Nanobody design against a DUF7574 domain-containing protein

The starting design was a 118-residue nanobody (VHH) directed at a DUF7574 domain-containing protein from an unclassified Caudoviricetes virus.

Target sequence, possibly one domain of the protein: MALVTKFNYETMTNEAVPGTEDFIAVHDFYGGGYDWSSFHAYYSPSARRFFWYTDSGCSCYGPMESVDSIGDFEVGSREDLIRAWNAWAVVTRDYDVTLDEKISGALEIRRFKEAA

Starting nanobody: EVQLQESGGGLVQAGGSLRLSCAASGSTSRIYRTGWYRQAPGKQREVVAVINAGGKTGYVDSVKGRFTISRDNAKNTVYLQMNSLKPEDTAVYYCNVPTGVTPDDEEWGKGTLVTVSS

A model of the two together, with the target as the first chain:
């Protein structure tokens, strides 16, 4: 069962987002109250790269409803991902992300084991 | 967290109508899609109708033209209008919302029984 899926209204099924079938979760953050922000990070063993996607909204659409394929993700090294998380968390800190959550998220990314 | 409560089920004769309600409470600002599912005795649970926050809808073929899903954002409630009911529509009806990006990240209501007699 794929980790990253999108609901297809024509087939009435959840379908894997193309290219993401081997994604392993690295860091998954949801923050905020009435308005939400989210940061989703994965590792692909076949690509040996980290992929991440950020989203925000009110409830007009879901986190992955605009994602059509792996090409819609940012991609990079572990260090690229850490920079992206830190930058994103700083921008949203006053509304959605506390300093402790920012530190914890960065540690989670650093501690991720790429094996398997 | 999100809590879902279905209502509106009951006993109705074939050809009749019922309207089901799914009221959401709790952290409802993150609800982007609500689905109605049903499970008849001895059968697998199946999707019936889905609506997203933007109003896009989907229906399984067996209910198209007879069932209508709709939403009232002010009440955090999604409805399923069921017309021209048939005995094969007899089932426990559940509402469901995703809470994350994986199929396992979801919340279900407790269900409401619909019985359609011939």

All structures were modeled, and every statement about binding is a prediction from those models, not a measurement. Numbering runs sequentially along each chain, without an antibody scheme, and mutations always refer to the binder.

In the starting model, CDR1 lay against target Y30, G32 and the Y61–P63 loop, and also reached F7. CDR2 covered target F7, Y9, M12 and C60, with framework V47 adding to the contact at M12. CDR3 rested on target M1, L3, T5, P63 and M64. This design served as the initial lead.

1. The candidate S29R+V101S+T102Y changed a CDR1 serine that grazed target G33, Y34 and S59, a CDR3 valine packed on target P63 and M64, and a threonine resting on target L3. Predicted affinity rose, and it became the current lead. Binder S101 hydrogen-bonded to target D28 and H40, while Y102 spread across target L3, A25 and D28. R29 remained peripheral, and P103 lost target M1. The new polar pairing and broader packing plausibly helped, though the mutations were not separated.

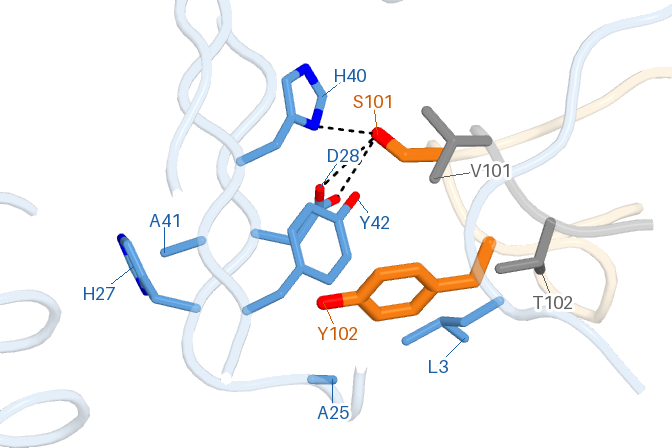
V101S+T102Y near target L3, A25, D28 and H40, with old side chains gray, new ones orange and target residues blue. Throughout, dashed lines are the polar contacts of just the one model drawn; the text follows the consensus of the predictions, so the two can differ.

2. R29S+Y102T reverted the peripheral arginine and the tyrosine covering target L3, A25 and D28, leaving only S101 from the previous changes. The calculation disfavored this candidate. It had no reliable docking, which suggested that the lead depended on at least one of the reverted residues as well.

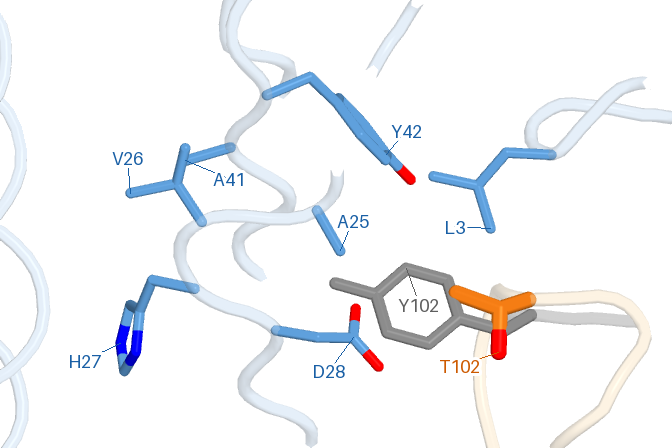
Y102T beside target L3, A25 and D28.

3. Y32R+N52Y replaced a CDR1 tyrosine packed on target Y61, G62 and P63 and a CDR2 asparagine that brushed target Y9 and C60. Predicted affinity fell sharply, and the model could not place the binder with confidence. A flexible, charged arginine may have been a poor substitute for a ring against that loop, although the added bulk at 52 could also have interfered.

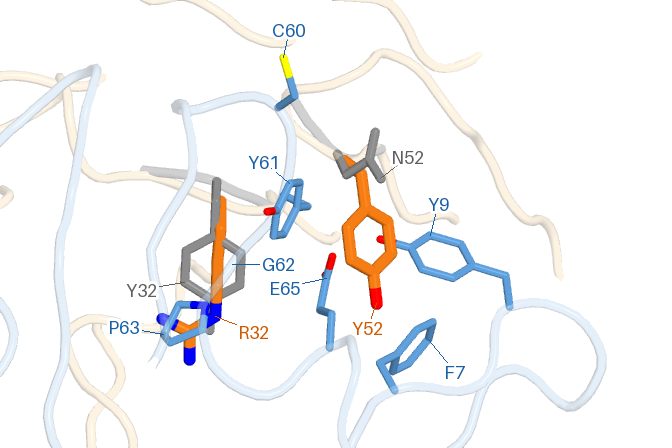
Y32R+N52Y laid onto the earlier design's pose, near target Y9, C60, Y61, G62 and P63.

4. K56R+Y102F made conservative exchanges at a lysine lying on target Y9 and the tyrosine over target L3, A25 and D28. The pair was predicted to diminish binding. Yet R56 kept its partner, F102 retained the tyrosine's contacts and added target Y42, and binder N52 gained a hydrogen bond to the target C60 backbone. The contacts did not explain the decline.

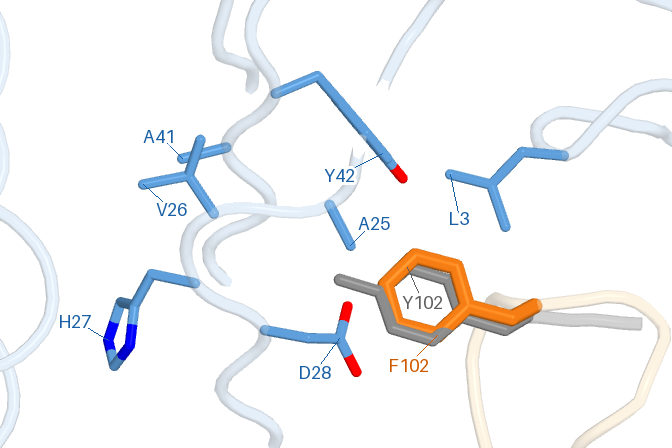
Y102F among target L3, A25, D28 and Y42.

5. G54A+Y102T altered a CDR2 glycine whose backbone hydrogen-bonded to that of target C60, along with the tyrosine on target L3, A25 and D28. Predicted affinity decreased, and no dependable pose emerged. Threonine offered less surface than the ring, and alanine may have restricted a backbone shape that glycine adopts easily.

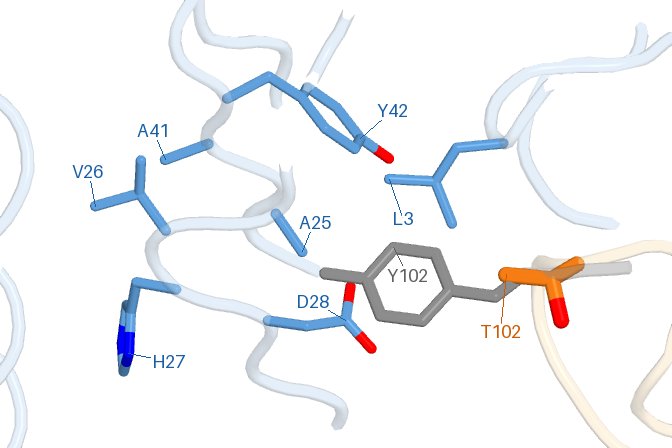
Y102T with target L3, A25, H27 and D28.

6. In A53N+S101Y+Y102R, the alanine had packed on target S59 and C60, the serine had bonded to target D28 and H40, and the tyrosine had covered target L3, A25 and D28. This combination was disfavored by the calculation. N53 added a hydrogen bond to the target S59 backbone, and P103 regained target M1. Y101 still bonded to target D28 but only packed against H40, and R102 held just L3. The CDR3 losses may have outweighed the gains.

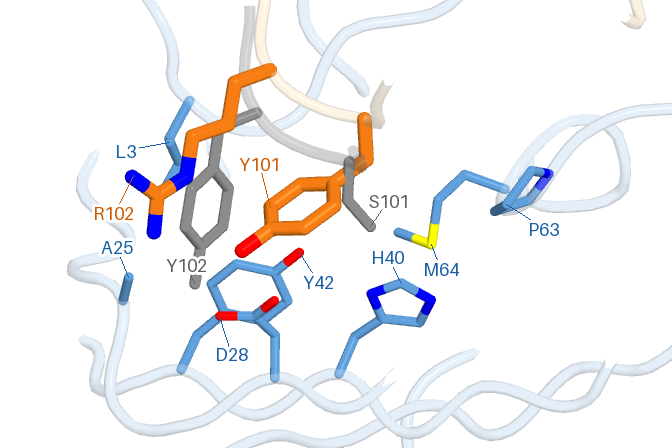
S101Y+Y102R near target L3, A25, D28 and H40.

7. R29Y+A53S+Y102T changed the arginine skimming target G33, Y34 and S59, the alanine on target S59 and C60, and the tyrosine on target L3, A25 and D28. A large drop in affinity was predicted, with the binder's placement uncertain. The drop exceeded those of the earlier Y102T candidates, so the substitutions at 29 or 53 probably added a cost.

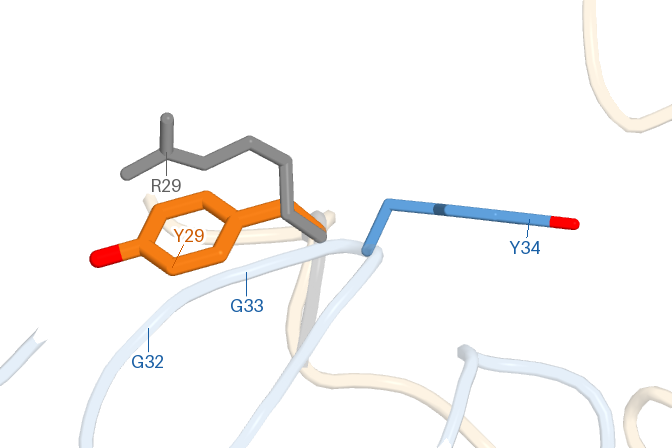
R29Y laid onto the earlier design's pose, beside target G32, G33 and Y34.

8. A53S+Y59F+Y102E revisited the alanine on target S59 and C60 and the tyrosine over target L3, A25 and D28, and also changed a CDR2 tyrosine at the edge of target M12. Predicted affinity fell. With no trustworthy pose, the cause remained open, but glutamate at 102 would have replaced a packing ring with a negative charge near the acidic target D28.

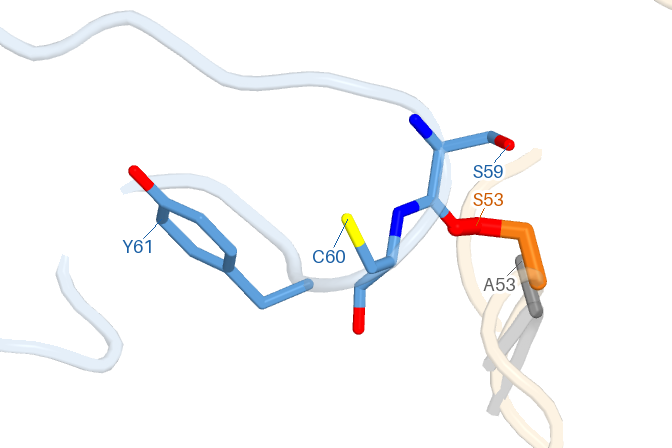
A53S next to target S59, C60 and Y61.

9. R30P+T57N replaced an arginine that packed on target Y30 and hydrogen-bonded to the backbones of target Y30 and G32, plus a threonine in faint contact with target Y9. The candidate was predicted to boost binding substantially and became the current lead. Binder P30 nestled against target G33, Y34, W36 and S59, and R29 took over the packing on target Y30. N57 remained marginal. Proline's compact ring probably suited this aromatic patch and may have stiffened CDR1, though its effect was not isolated from T57N.

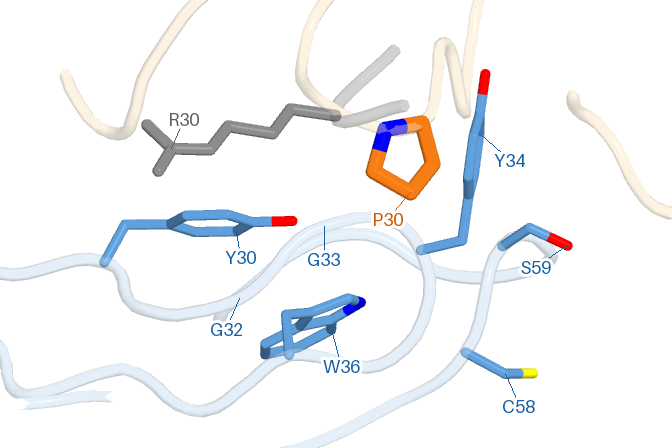
R30P among target Y30, G32, G33, Y34, W36 and S59.

10. Y32F+Y102S changed both the CDR1 tyrosine, now on target Y61, G62, P63 and E65, and the CDR3 tyrosine on target L3, A25 and D28. The calculation disfavored the pair. F32 gave up target E65 but added Y30, W36 and S59, while binder P30 lost target W36. S102 only grazed target L3, making the lost CDR3 packing the likelier cause.

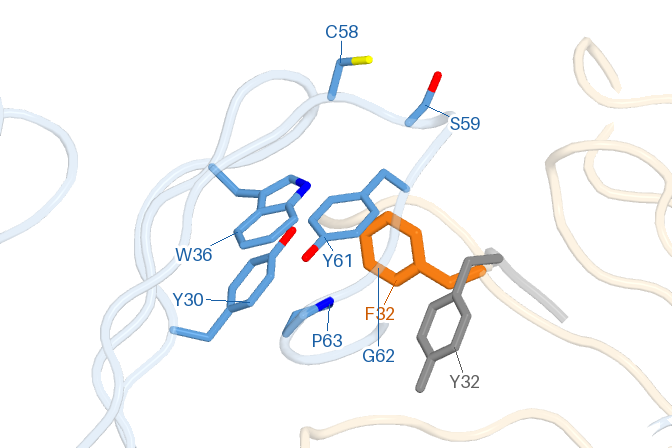
Y32F beside target Y30, W36, S59, Y61, G62 and P63.

11. R29K+P30I+P103V altered the arginine on target Y30, the proline against target G33, Y34, W36 and S59, and a CDR3 proline on target L3. Predicted affinity decreased steeply. K29 preserved its contact, but I30 lost target G33 and W36, and V103 merely skimmed target A2, L3, T5 and N14. Removing both prolines may have loosened the loops as well as their packing.

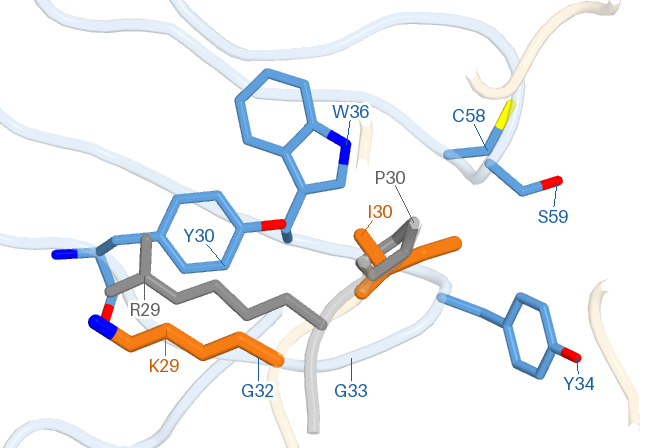
R29K+P30I near target Y30, G33, Y34, W36 and S59.

12. V50F+P103S exchanged the valine seated on target F7, Y9 and M12 and the proline on target L3. It was predicted to diminish binding greatly, and the complex could not be modeled with confidence. Phenylalanine may have been too large for a site already lined with rings, while serine would have offered little to the target's leucine.

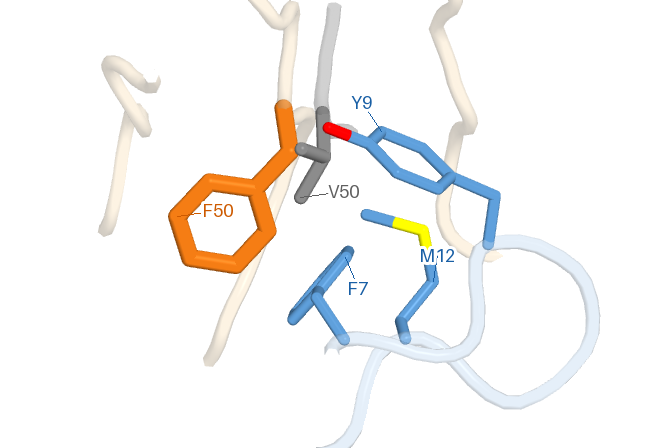
V50F facing target F7, Y9 and M12.

13. Y32F+Y59L changed the tyrosine on target Y61, G62, P63 and E65 and the tyrosine bordering target M12. Predicted affinity increased, making this candidate the current lead. F32 again packed on target Y30, W36, S59, Y61, G62 and P63, while L59 stayed at the fringe of target M12. Binder P30 lost target W36, and R33 loosened from target F7. The less polar ring plausibly fitted the aromatic surroundings better, although Y59L may have contributed. The result also supported Y102S as the liability in candidate 10.

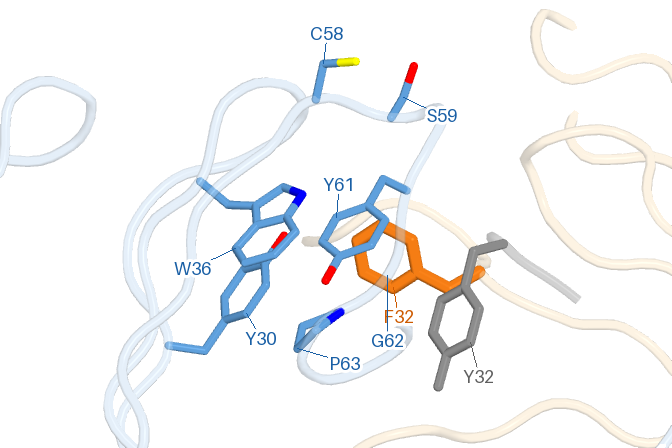
Y32F with target Y30, W36, S59, Y61, G62 and P63.

14. P30T+G58D+S101R replaced the proline on target G33, Y34 and S59, a glycine just reaching target Y9 and M12, and the serine bonded to target D28. The calculation strongly disfavored it and gave no convincing pose. Arginine could in principle pair with aspartate, but it may not have fitted here. Losing the proline or placing a charge near target M12 could equally have been responsible.

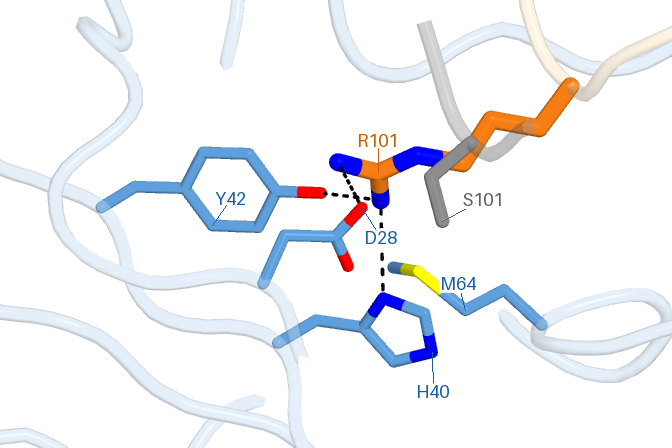
S101R near target D28, H40, Y42 and M64.

15. F32V+R33K changed the phenylalanine spanning target Y30, W36, S59 and Y61–P63, and an arginine lightly touching target F7 and Y9. Predicted affinity fell a long way. V32 retained only target G62, binder P30 lost target G33, and K33 remained peripheral. Valine was apparently too small to bridge the two target loops as the ring had.

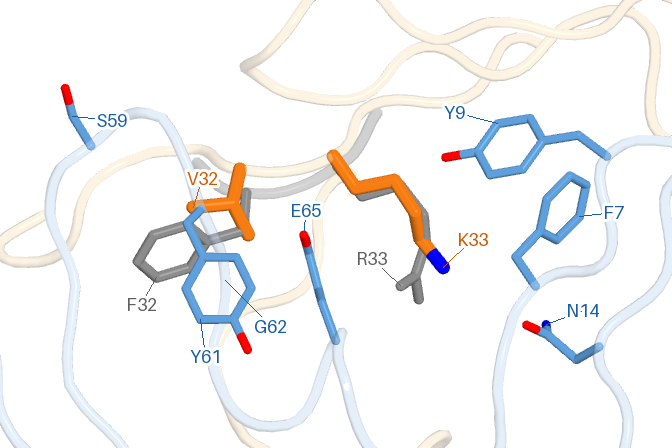
F32V+R33K near target F7, Y9, S59, Y61 and G62.

16. R29G+N52T+S101K altered the arginine on target Y30, the asparagine brushing target Y9 and E65, and the serine bonded to target D28. A marked decrease in affinity was predicted, and the binding orientation was unresolved. Glycine left no side chain to pack on target Y30, and lysine may have been too long for the serine's site.

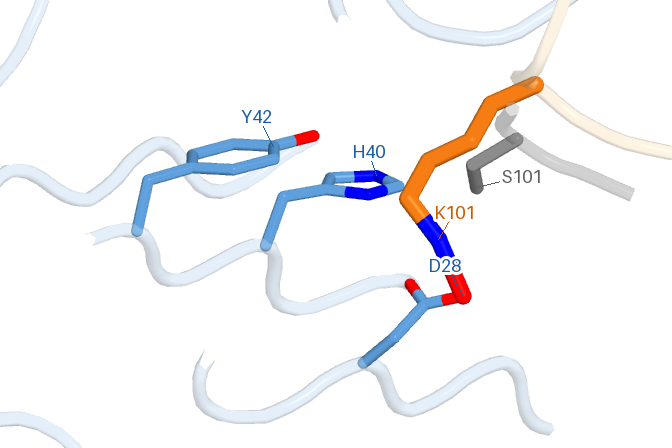
S101K beside target D28, H40 and Y42.

17. G58A+S101M enlarged both the glycine near target Y9 and M12 and the serine paired with target D28. This candidate was heavily disfavored by the calculation. A58 packed on target Y9 and M12, M101 packed on target D28 and H40, and binder R33 regained target F7, but the hydrogen bond disappeared. Covering a carboxylate with a nonpolar side chain probably cost more than the added packing returned, though G58A could have shared the penalty.

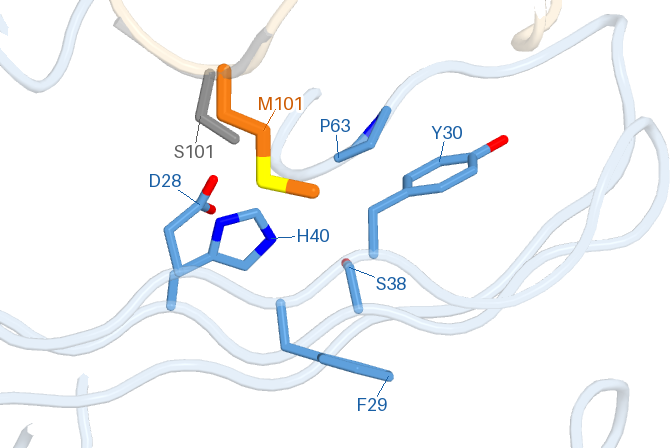
S101M among target D28, Y30, S38 and H40.

18. V50N+N52H+S101G changed the valine on target F7 and Y9, the asparagine near target Y9 and E65, and the serine bonded to target D28. Predicted affinity dropped considerably. H52 packed on target Y61 and E65 and hydrogen-bonded to the latter, N50 kept the valine's partners, and R33 regained target F7. However, G101 made no stable contact, and F32 lost target Y30. The missing bond to target D28 and a polar amide against aromatic rings were both plausible costs.

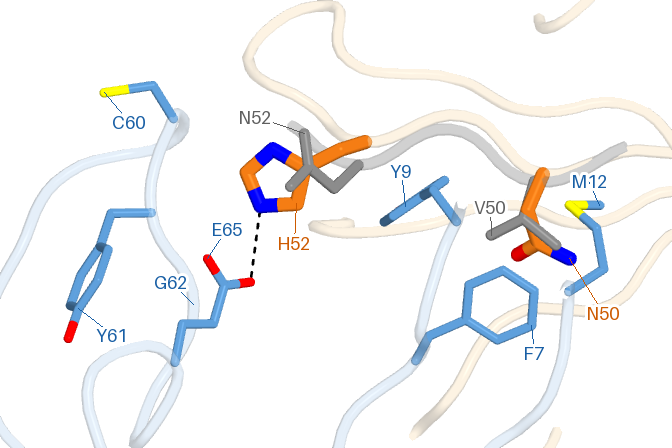
V50N+N52H near target F7, Y9, Y61 and E65.

The best design overall was candidate 13, carrying S29R+R30P+Y32F+T57N+Y59L+V101S+T102Y. Its predicted affinity was far higher than that of the starting design, and its interface was modeled with confidence.

Final nanobody: EVQLQESGGGLVQAGGSLRLSCAASGSTRPIFRTGWYRQAPGKQREVVAVINAGGKNGLVDSVKGRFTISRDNAKNTVYLQMNSLKPEDTAVYYCNVPTGSYPDDEEWGKGTLVTVSS

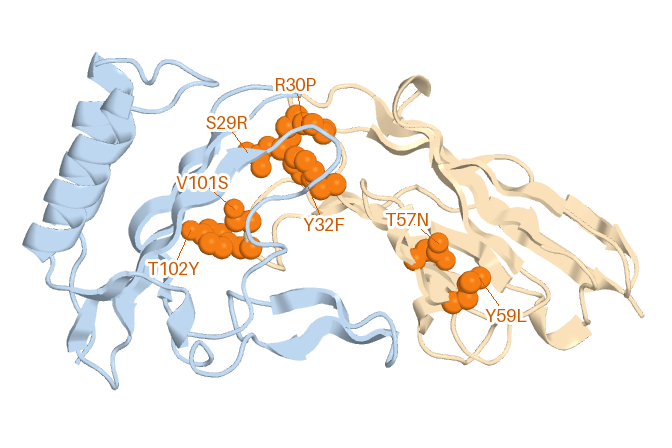
The final complex, with the target pale blue, the binder pale orange and side chains that differ from the start as orange spheres.

The predictions favored a binder with rings against the target's aromatic loops and a small polar partner for its D28. In CDR1, that meant proline at 30 against target G33, Y34 and S59, phenylalanine at 32 bridging target Y30 and W36 to S59 and Y61–P63, and arginine at 29 lying on target Y30. In CDR3, it meant serine at 101 bonded to target D28, tyrosine at 102 over target L3, A25 and D28, and proline at 103 on target L3. Between them, the favored designs kept valines at 47 and 50 on the target F7, Y9 and M12 patch, K56 on target Y9, and the small A53 and G54 against target C60. Binder N57 and L59 had no clear contact role.

The calculations disfavored candidates that removed the ring at 32, replaced the tyrosine at 102 or either proline, put a bulky residue or glycine at 101, or made 50 aromatic or polar. Because mutations always came in groups, these preferences were inferences, best supported at 101 and 102, where varied replacements repeatedly accompanied losses. Extra contacts elsewhere did not raise predicted affinity when those positions were disturbed.